A binder for this site on an archaeal DUF424 domain-containing protein faced a mixed chemical problem. The surface was built largely from strands bearing isoleucines and leucines, with aromatic residues on a nearby helix and polar and acidic groups scattered among them. A nanobody had to cover the greasy parts without stranding the polar ones.

The target sequence was: MICARIISSDAGSILAACDKELLGKTFSEGDISLTVDENFYGNEEVDAETFKEMLKSSGIANLVGENCVSIAIELGLVTEKTVLKIEGIPHAQILNL

The starting nanobody, 120 residues long, was: EVQLVESGGGLVQPGGSLRLSCAASGFAIIFYKMAWFRQAPGKEREFVAESGFENKQKYGASVVGRFTMSRDDSKNTVYLQMNSLRAEDTAVYYCAARQYPLSGGRLDYWGQGTLVTVSS

Structure prediction before any mutation:
């Protein structure tokens, strides 16, 4: 279960997506916090196949959660080395140019 | 290496205008909330403007209606248009970036600042 939305920019559209169960939560590790803001990630659910299509068509993505990030890794869009984890919650940024 | 480099500061008469620029390198501002702060001599750092996503902008009460912030994500640059300048706008202006959705001291980037002096 993935929440996803498209945010417009002059550099292209950003796919903002998170695992649904994380929406609205804050995670902290040391002096770093990760807040899964509903205003940014939205509350519209998509299935995994729709999410994969959105990832492939978007050159820019901001992802939070094991489901979102695992799919991006499967597609070769991000590697585990570039994934940041806060309380075990992965966050990845994709910039394909 | 992450850098934010402000430019466009200078001396201007009251009622005049200036346009500040902040060029970012080492990261893509499209993933960030961008902001301007200022610090006048002997005062605390003051929030001036913020440009989030989808053209959502916020302004400090002392500058609303006079300053306009904009961003150009494709050029990795943000701007601050300052109109109707007053002596109390004299300050060092700082560009700042906060990676979304993360926060924390090490994740905030700051420029070195550009001096704006409003004096007759």
């Amino acid at each position: 279960m993935i929440c996803a939305r498209i945010i417009s920019s002059d550099a292209g559209s950003i796919l903002a997506a998170c695992d649904k169960e994380l929406l609205g939560k804050t995670f902290s590790e040391g002096d770093i916090s990760l807040t899964v803001d509903e205003n940014f990630y939205g509350n519209e659910e998509v299935d995994a196949e729709t999410f994969k299509e959105m990832l492939k068509s978007s050159g820019i993505a901001n992802l939070v959660g094991e489901n979102c990030v695992s799919i991006a890794i499967e597609l070769g869009l991000v590697t585990e080395k570039t994934v940041l984890k806060i309380e075990g919650i992965p966050h990845a940024q994709i910039l394909n140019l | 290496e992450v850098q934010l480099v402000e430019s466009g500061g200078g001396l201007v008469q009251p009622g005049g205008s200036l346009r500040l620029s902040c060029a970012a390198s080492g990261f893509a501002i499209i993933f960030y909330k961008m902001a301007w702060f200022r610090q006048a001599p002997g005062k605390e750092r003051e929030f001036v403007a913020e440009s989030g996503f989808e053209n959502k902008q916020k302004y400090g009460a002392s500058v609303v209606g006079r300053f306009t912030m904009s961003r150009d994500d494709s050029k990795n640059t943000v701007y601050l248009q300052m109109n109707s300048l007053r002596a109390e706008d004299t300050a060092v202006y700082y560009c700042a970036a906060r990676q979304y959705p993360l926060s924390g001291g090490r994740l905030d980037y700051w420029g070195q600042g550009t001096l704006v002096t409003v004096s007759s």

Residues are numbered sequentially along each chain, not by an antibody scheme. All structures and effects on binding were computed, and none was measured. Each round was compared with the template, meaning the best design up to that point.

The first round put methionine in place of the binder's Phe31, in CDR1, and was predicted to weaken binding. The phenyl ring had rested against the target's Ile60, Gln93 and Leu95, and the variant could not be placed reliably. Methionine is also hydrophobic, but its flexible chain probably made a poor substitute for a flat, rigid ring.

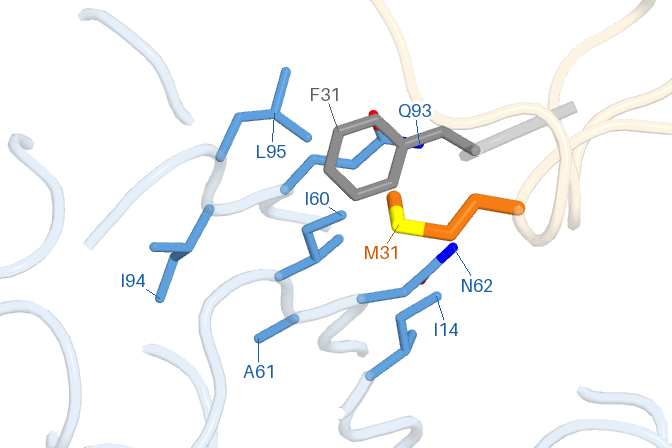
Methionine in place of Phe31 near Ile60, Gln93 and Leu95, with the old side chain gray, the new one orange and target residues blue. In every panel, a dashed line is a polar contact in that particular model; the text counts only contacts that most of the models share.

With tyrosine in place of Phe31, the nanobody was less likely to bind, by the model. Its position on the target became uncertain although the ring was preserved. The added hydroxyl may have lacked room or a partner beside the target's Ile60 and Leu95.

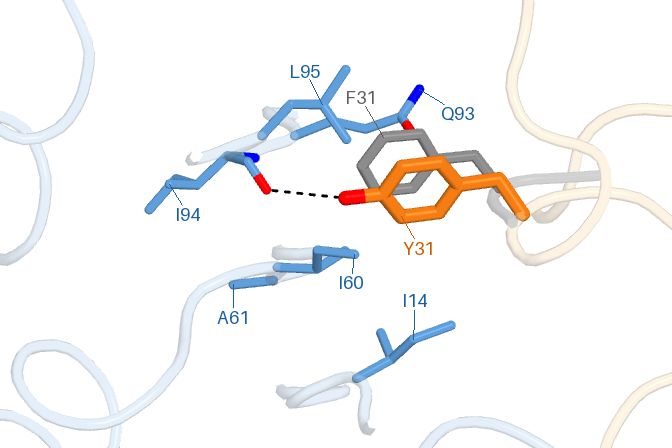
Tyrosine in place of Phe31, with the target's Ile60, Gln93 and Leu95.

Aspartate in place of Glu54 in CDR2, together with valine in place of Ser103 in CDR3, lowered predicted affinity. Glu54 had formed a salt bridge with the target's Arg5 and touched Ile7, while Ser103 had hydrogen-bonded backbone to backbone with Ser33. A shorter acid might fall short of the arginine, but no dependable complex emerged, and the two mutations could not be separated.

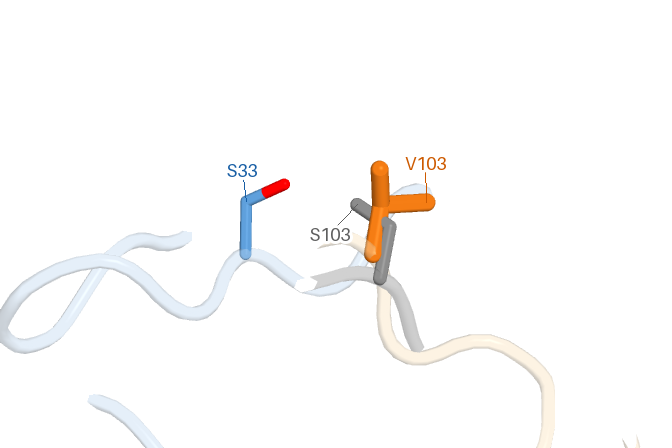
Valine in place of Ser103, beside the target's Ser33.

Glutamate in place of Pro101, in CDR3, gave what was expected to be a weaker binder. Proline had nestled among the target's Leu34, Tyr41 and His91, with a main-chain hydrogen bond to Thr35. The model found no convincing arrangement for the variant, plausibly because a longer, charged side chain is costly to bury there.

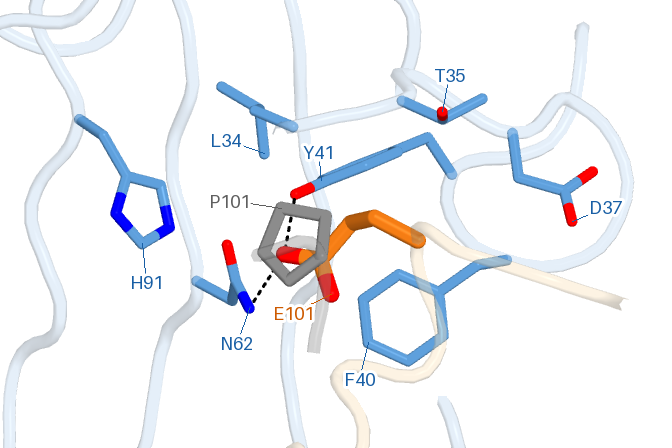
Glutamate in place of Pro101, among the target's Leu34, Thr35, Tyr41 and His91.

Predicted affinity fell sharply with arginine in place of Tyr100, also in CDR3. The tyrosine had lain against the target's Phe40 and Asp37, hydrogen-bonding to Asp37 and, through the backbone, to Asn62. Arginine could in principle pair with the aspartate, yet the docking became unreliable, suggesting that charge could not replace the ring.

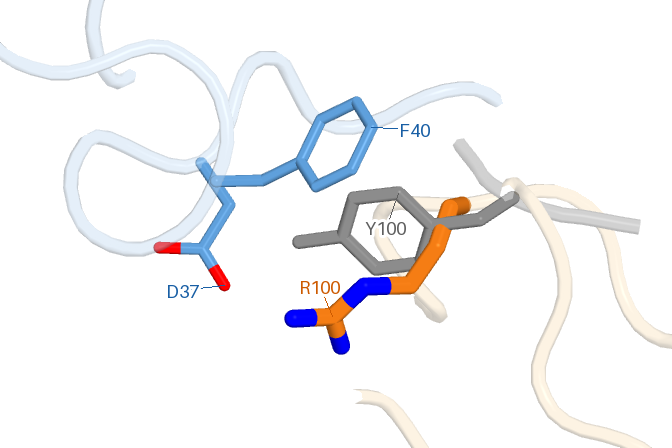
Arginine in place of Tyr100, near the target's Asp37 and Phe40.

Glutamate in place of Phe53, in CDR2, made binding far less likely, by the model. Phenylalanine had covered the target's Ile14 and Phe40, neither of which can compensate a carboxylate for lost water. That mismatch may explain why no trustworthy complex was obtained.

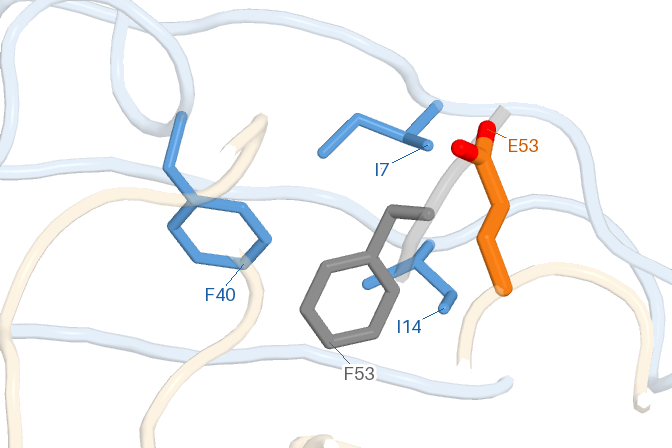
Glutamate in place of Phe53, with the target's Ile7, Ile14 and Phe40.

Tyrosine in place of Leu107, in CDR3, was predicted to weaken binding. Leucine had made a simple aliphatic contact with the target's Ile32. The larger, more polar ring may have fitted badly, though the variant's placement was too uncertain to tell.

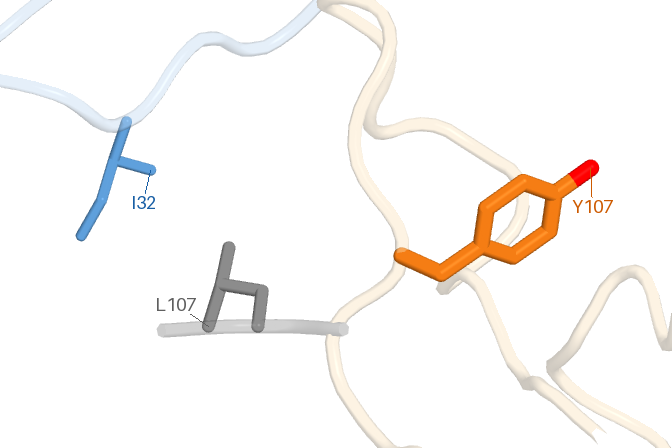
Tyrosine in place of Leu107, overlaid on the template's pose beside the target's Ile32.

Phenylalanine in place of Leu102, in CDR3, left predicted affinity about the same. The ring kept leucine's contacts with the target's Leu34, Leu84 and His91 and also reached Ile86. This patch seemed to accept a larger hydrophobe without rewarding it, and the template retained leucine.

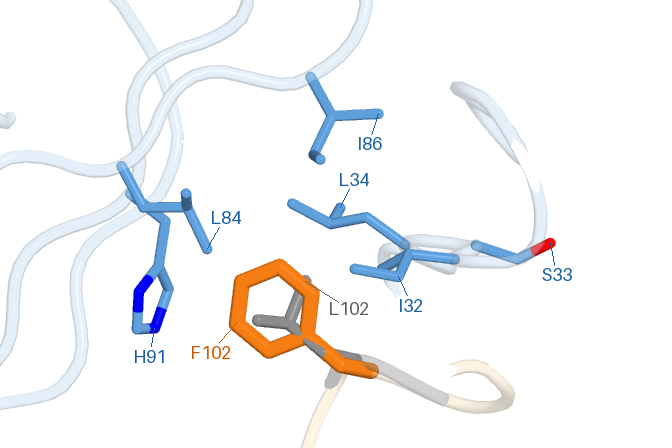
Phenylalanine in place of Leu102, among the target's Leu34, Leu84, Ile86 and His91.

With glycine in place of Phe53, the design was expected to be a much weaker binder. Nothing remained of the side chain that had met the target's Ile14 and Phe40, and the pose was poorly defined. Since glycine adds no charge, losing the ring probably accounted for much of glutamate's effect too.

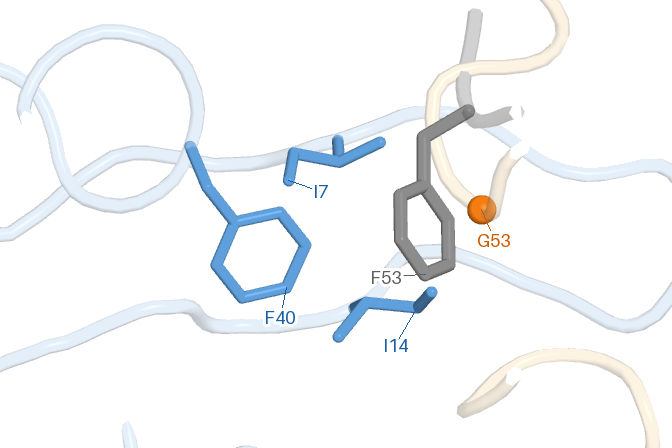
Glycine in place of Phe53, overlaid on the template's pose near the target's Ile7, Ile14 and Phe40.

Valine in place of Ile30 in CDR1, together with arginine in place of Gly105 in CDR3, raised predicted affinity. Valine kept the contacts with the target's Ile14 and Ile60 but gave up Ser9. Glycine had only grazed the target's Asp31, and arginine found no consistent partner. These contacts did not explain the gain, and neither mutation could be credited alone. Both entered the template.

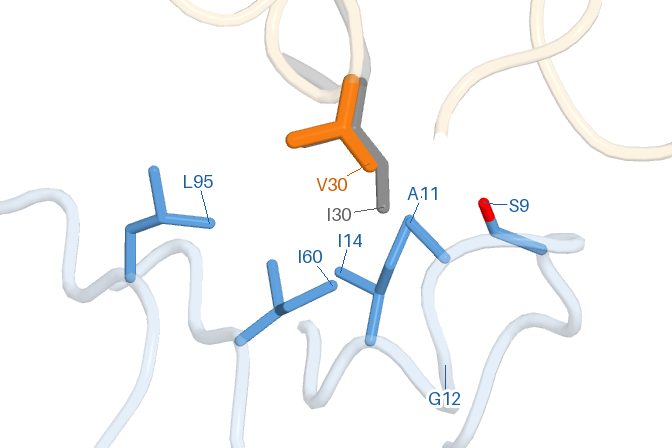
Valine in place of Ile30, with the target's Ser9, Ile14 and Ile60.

Asparagine in place of Phe31 was predicted to weaken binding severely. A small amide replaced the ring that had met the target's Ile60, Gln93 and Leu95, and the complex could no longer be modelled with confidence. Taken with methionine and tyrosine, this suggested a need for both phenylalanine's shape and its nonpolar character.

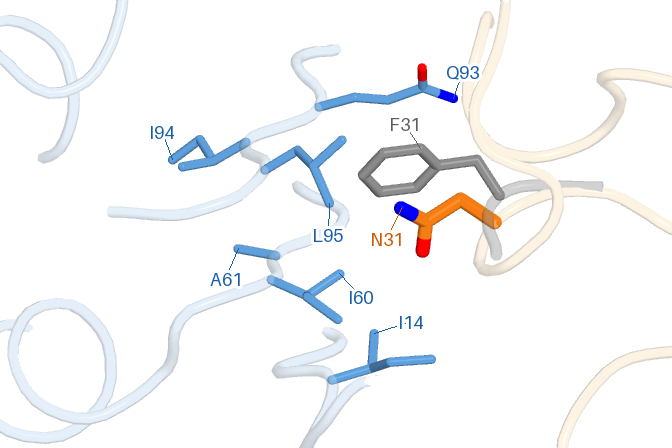
Asparagine in place of Phe31, overlaid on the template's pose near the target's Ile60, Gln93 and Leu95.

Leucine in place of Pro101 left the nanobody less likely to bind, by the model. It kept the target's Thr35 and Tyr41 as partners but traded Leu34 and His91 for Phe40. Elsewhere, the binder's Phe53 reached Ile7 and its Gln99 hydrogen-bonded to Gln93, while its Phe31 lost Leu95. The extra bulk may have shifted the fit.

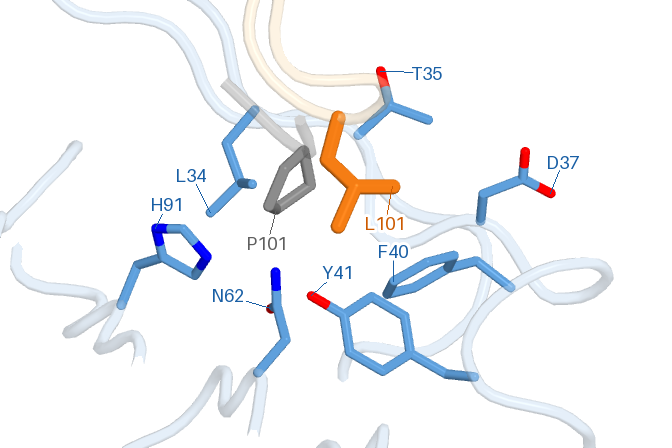
Leucine in place of Pro101, with the target's Leu34, Phe40, Tyr41 and His91.

Asparagine in place of Tyr100 brought a large drop in predicted affinity. In this template, tyrosine hydrogen-bonded to the target's Asp37 and leaned on Phe40. Asparagine can donate hydrogen bonds but offers little reach or nonpolar surface, and it yielded no reliable pose. As with arginine, the missing ring was a likely cause.

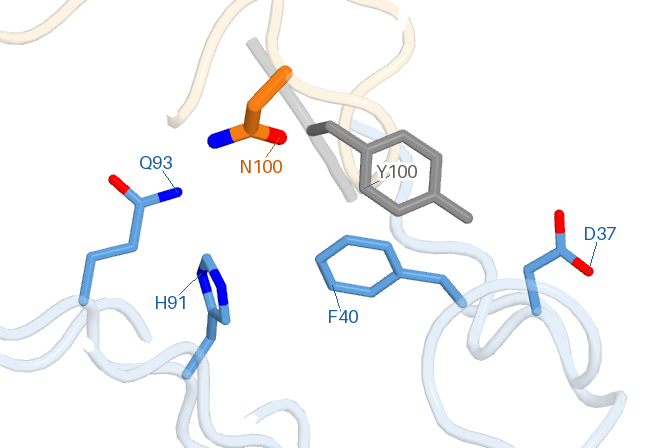
Asparagine in place of Tyr100, near the target's Asp37 and Phe40.

A design with threonine in place of Gly104, in CDR3, was expected to be a weaker binder. Glycine had just brushed the target's Asp31, whereas threonine settled against Ile32. Meanwhile the binder's Leu102 lost touch with the target's His91, hinting that a branched side chain here disturbed the loop.

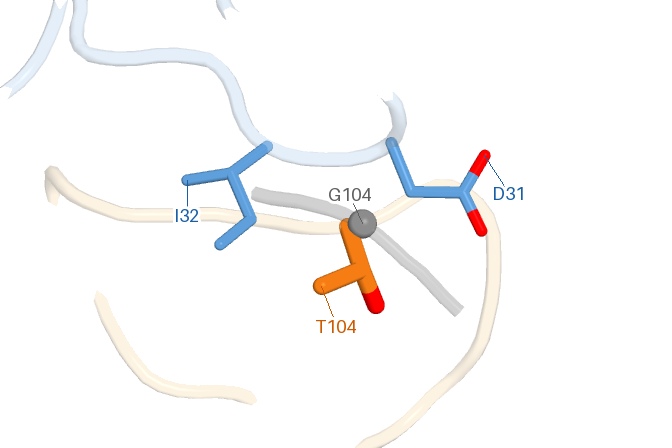
Threonine in place of Gly104, beside the target's Asp31 and Ile32.

Predicted affinity was far lower with tyrosine in place of Pro101. The space that proline occupied between the target's Leu34, Tyr41 and His91 was probably too tight for a large ring, although there was no credible structure to confirm this.

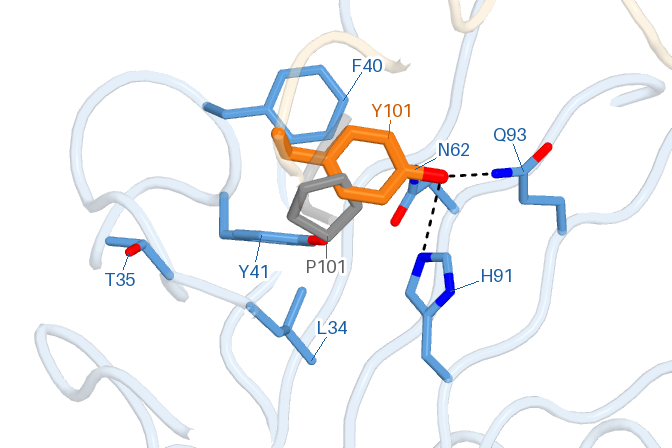
Tyrosine in place of Pro101, among the target's Leu34, Tyr41 and His91.

Threonine in place of Pro101 was predicted to strengthen binding. It preserved the main-chain bond to the target's Thr35, touched Phe40 and Tyr41, no longer met Leu34, and hydrogen-bonded to His91. The binder's Phe53 gained Ile7 and Asn39, and its Gln99 bonded to Gln93, while its Glu54 lost Ile7 and its Tyr100 lost the bond to Asp37. Leucine had produced some of the same shifts, so threonine's advantage probably lay in its compact size and hydroxyl. It joined the template.

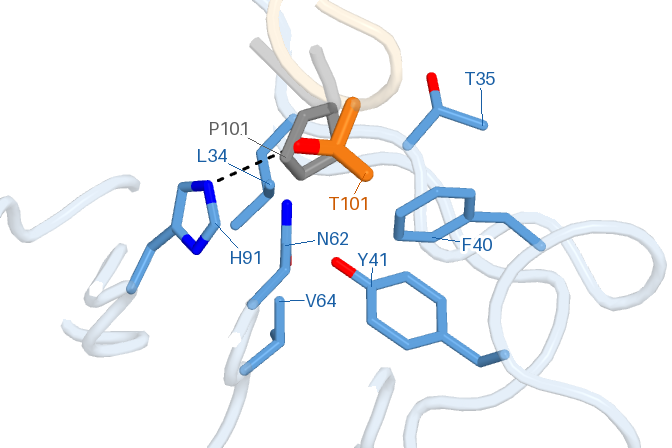
Threonine in place of Pro101, with the target's Thr35, Phe40, Tyr41 and His91.

Leucine in place of Tyr100, combined with threonine in place of Ser103, made binding much less likely, by the model. Leucine still touched the target's Phe40, and threonine kept the backbone bond to Ser33, though the binder's framework residue Ser74 lost its hold on Asp10. The local contacts did not account for so large a fall. Loss of the ring would fit earlier rounds, but either mutation could have contributed.

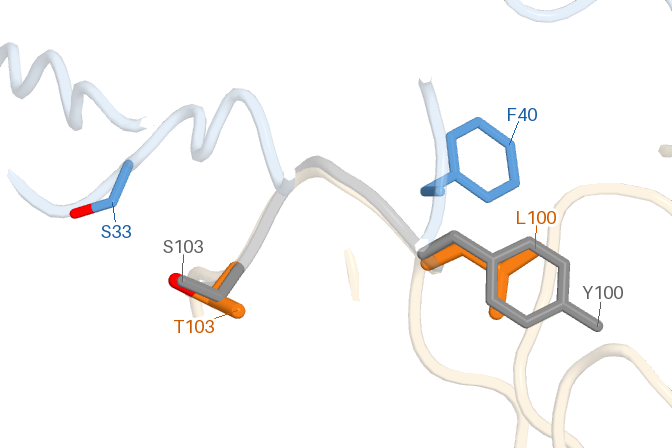
Leucine in place of Tyr100 and threonine in place of Ser103, with the target's Phe40 and Ser33.

With histidine in place of Gln99, in CDR3, predicted affinity was higher. Both residues hydrogen-bonded to the target's Gln93, so the visible differences lay nearby. The binder's Phe31 gained Asn62, and its Thr101 reached Leu34 and hydrogen-bonded to Tyr41, giving up its packing against Phe40 and Tyr41 and its bond to His91. The stiffer imidazole may have seated the loop better. Histidine was carried into the template.

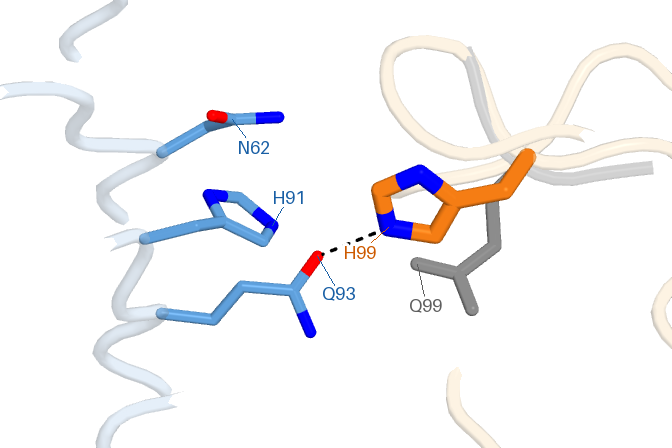
Histidine in place of Gln99, near the target's Asn62, His91 and Gln93.

Proline in place of Thr101, together with glutamate in place of Arg106 in CDR3, was predicted to weaken binding greatly. Proline could not make threonine's hydrogen bonds to the target's Tyr41 and Asn62. Arg106 had formed a salt bridge with the target's Asp31, whereas glutamate, though touching Ile32, set like charges side by side. The binder's Phe31 also lost Asn62, and its Phe53 lost Ile7 and Asn39. Both mutations were plausible causes, and their shares were unresolved.

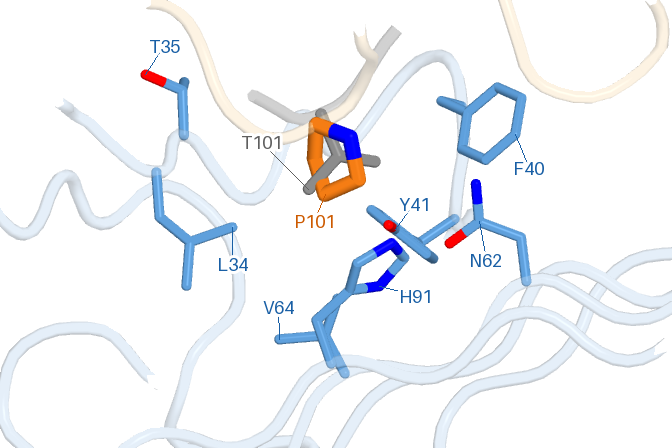
Proline in place of Thr101, among the target's Leu34, Tyr41, Asn62 and His91.

The best design overall carried Val30, His99, Thr101 and Arg105. It had a confidently modelled interface and was expected to be a far stronger binder than the starting nanobody.

Its sequence was: EVQLVESGGGLVQPGGSLRLSCAASGFAIVFYKMAWFRQAPGKEREFVAESGFENKQKYGASVVGRFTMSRDDSKNTVYLQMNSLRAEDTAVYYCAARHYTLSGRRLDYWGQGTLVTVSS

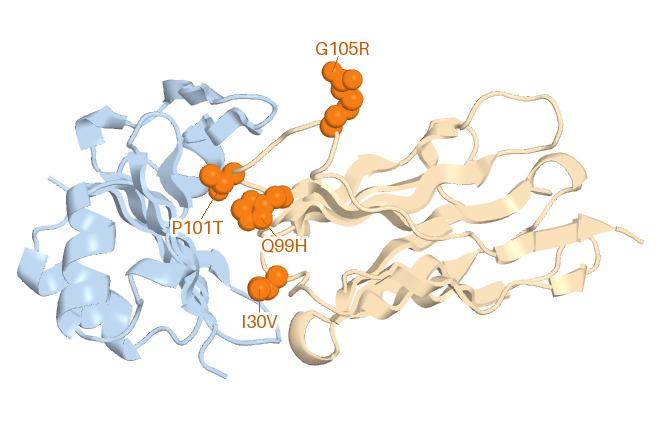
The final complex, with the target pale blue, the binder pale orange and side chains that differ from the start as orange spheres.

For this target, the predictions favored aromatic rings at three binder positions: phenylalanine at 31 against Ile60, Asn62 and Gln93, phenylalanine at 53 against Ile7, Asn39 and Phe40, and tyrosine at 100 against Phe40. Aliphatic side chains at binder positions 30, 102 and 107 covered the target's Ile14 and Ile60, Leu34 and Leu84, and Ile32 respectively, with phenylalanine also tolerated at 102.

Among the polar positions, the predictions favored a compact, hydroxyl-bearing threonine at 101 and a histidine at 99 facing the target's Gln93. The best model also kept CDR3 backbone bonds to the target's Ser33 and Thr35, framework bonds from Asp73 and Ser74 to its Ser9 and Asp10 loop, and salt bridges from Glu54 to Arg5 and from Arg106 to Asp31, although neither bridge was tested alone.

The predictions argued against replacing the three rings, putting bulk or negative charge at binder position 101, introducing threonine at 104 or tyrosine at 107, and, more tentatively, placing an acid beside the target's Asp31.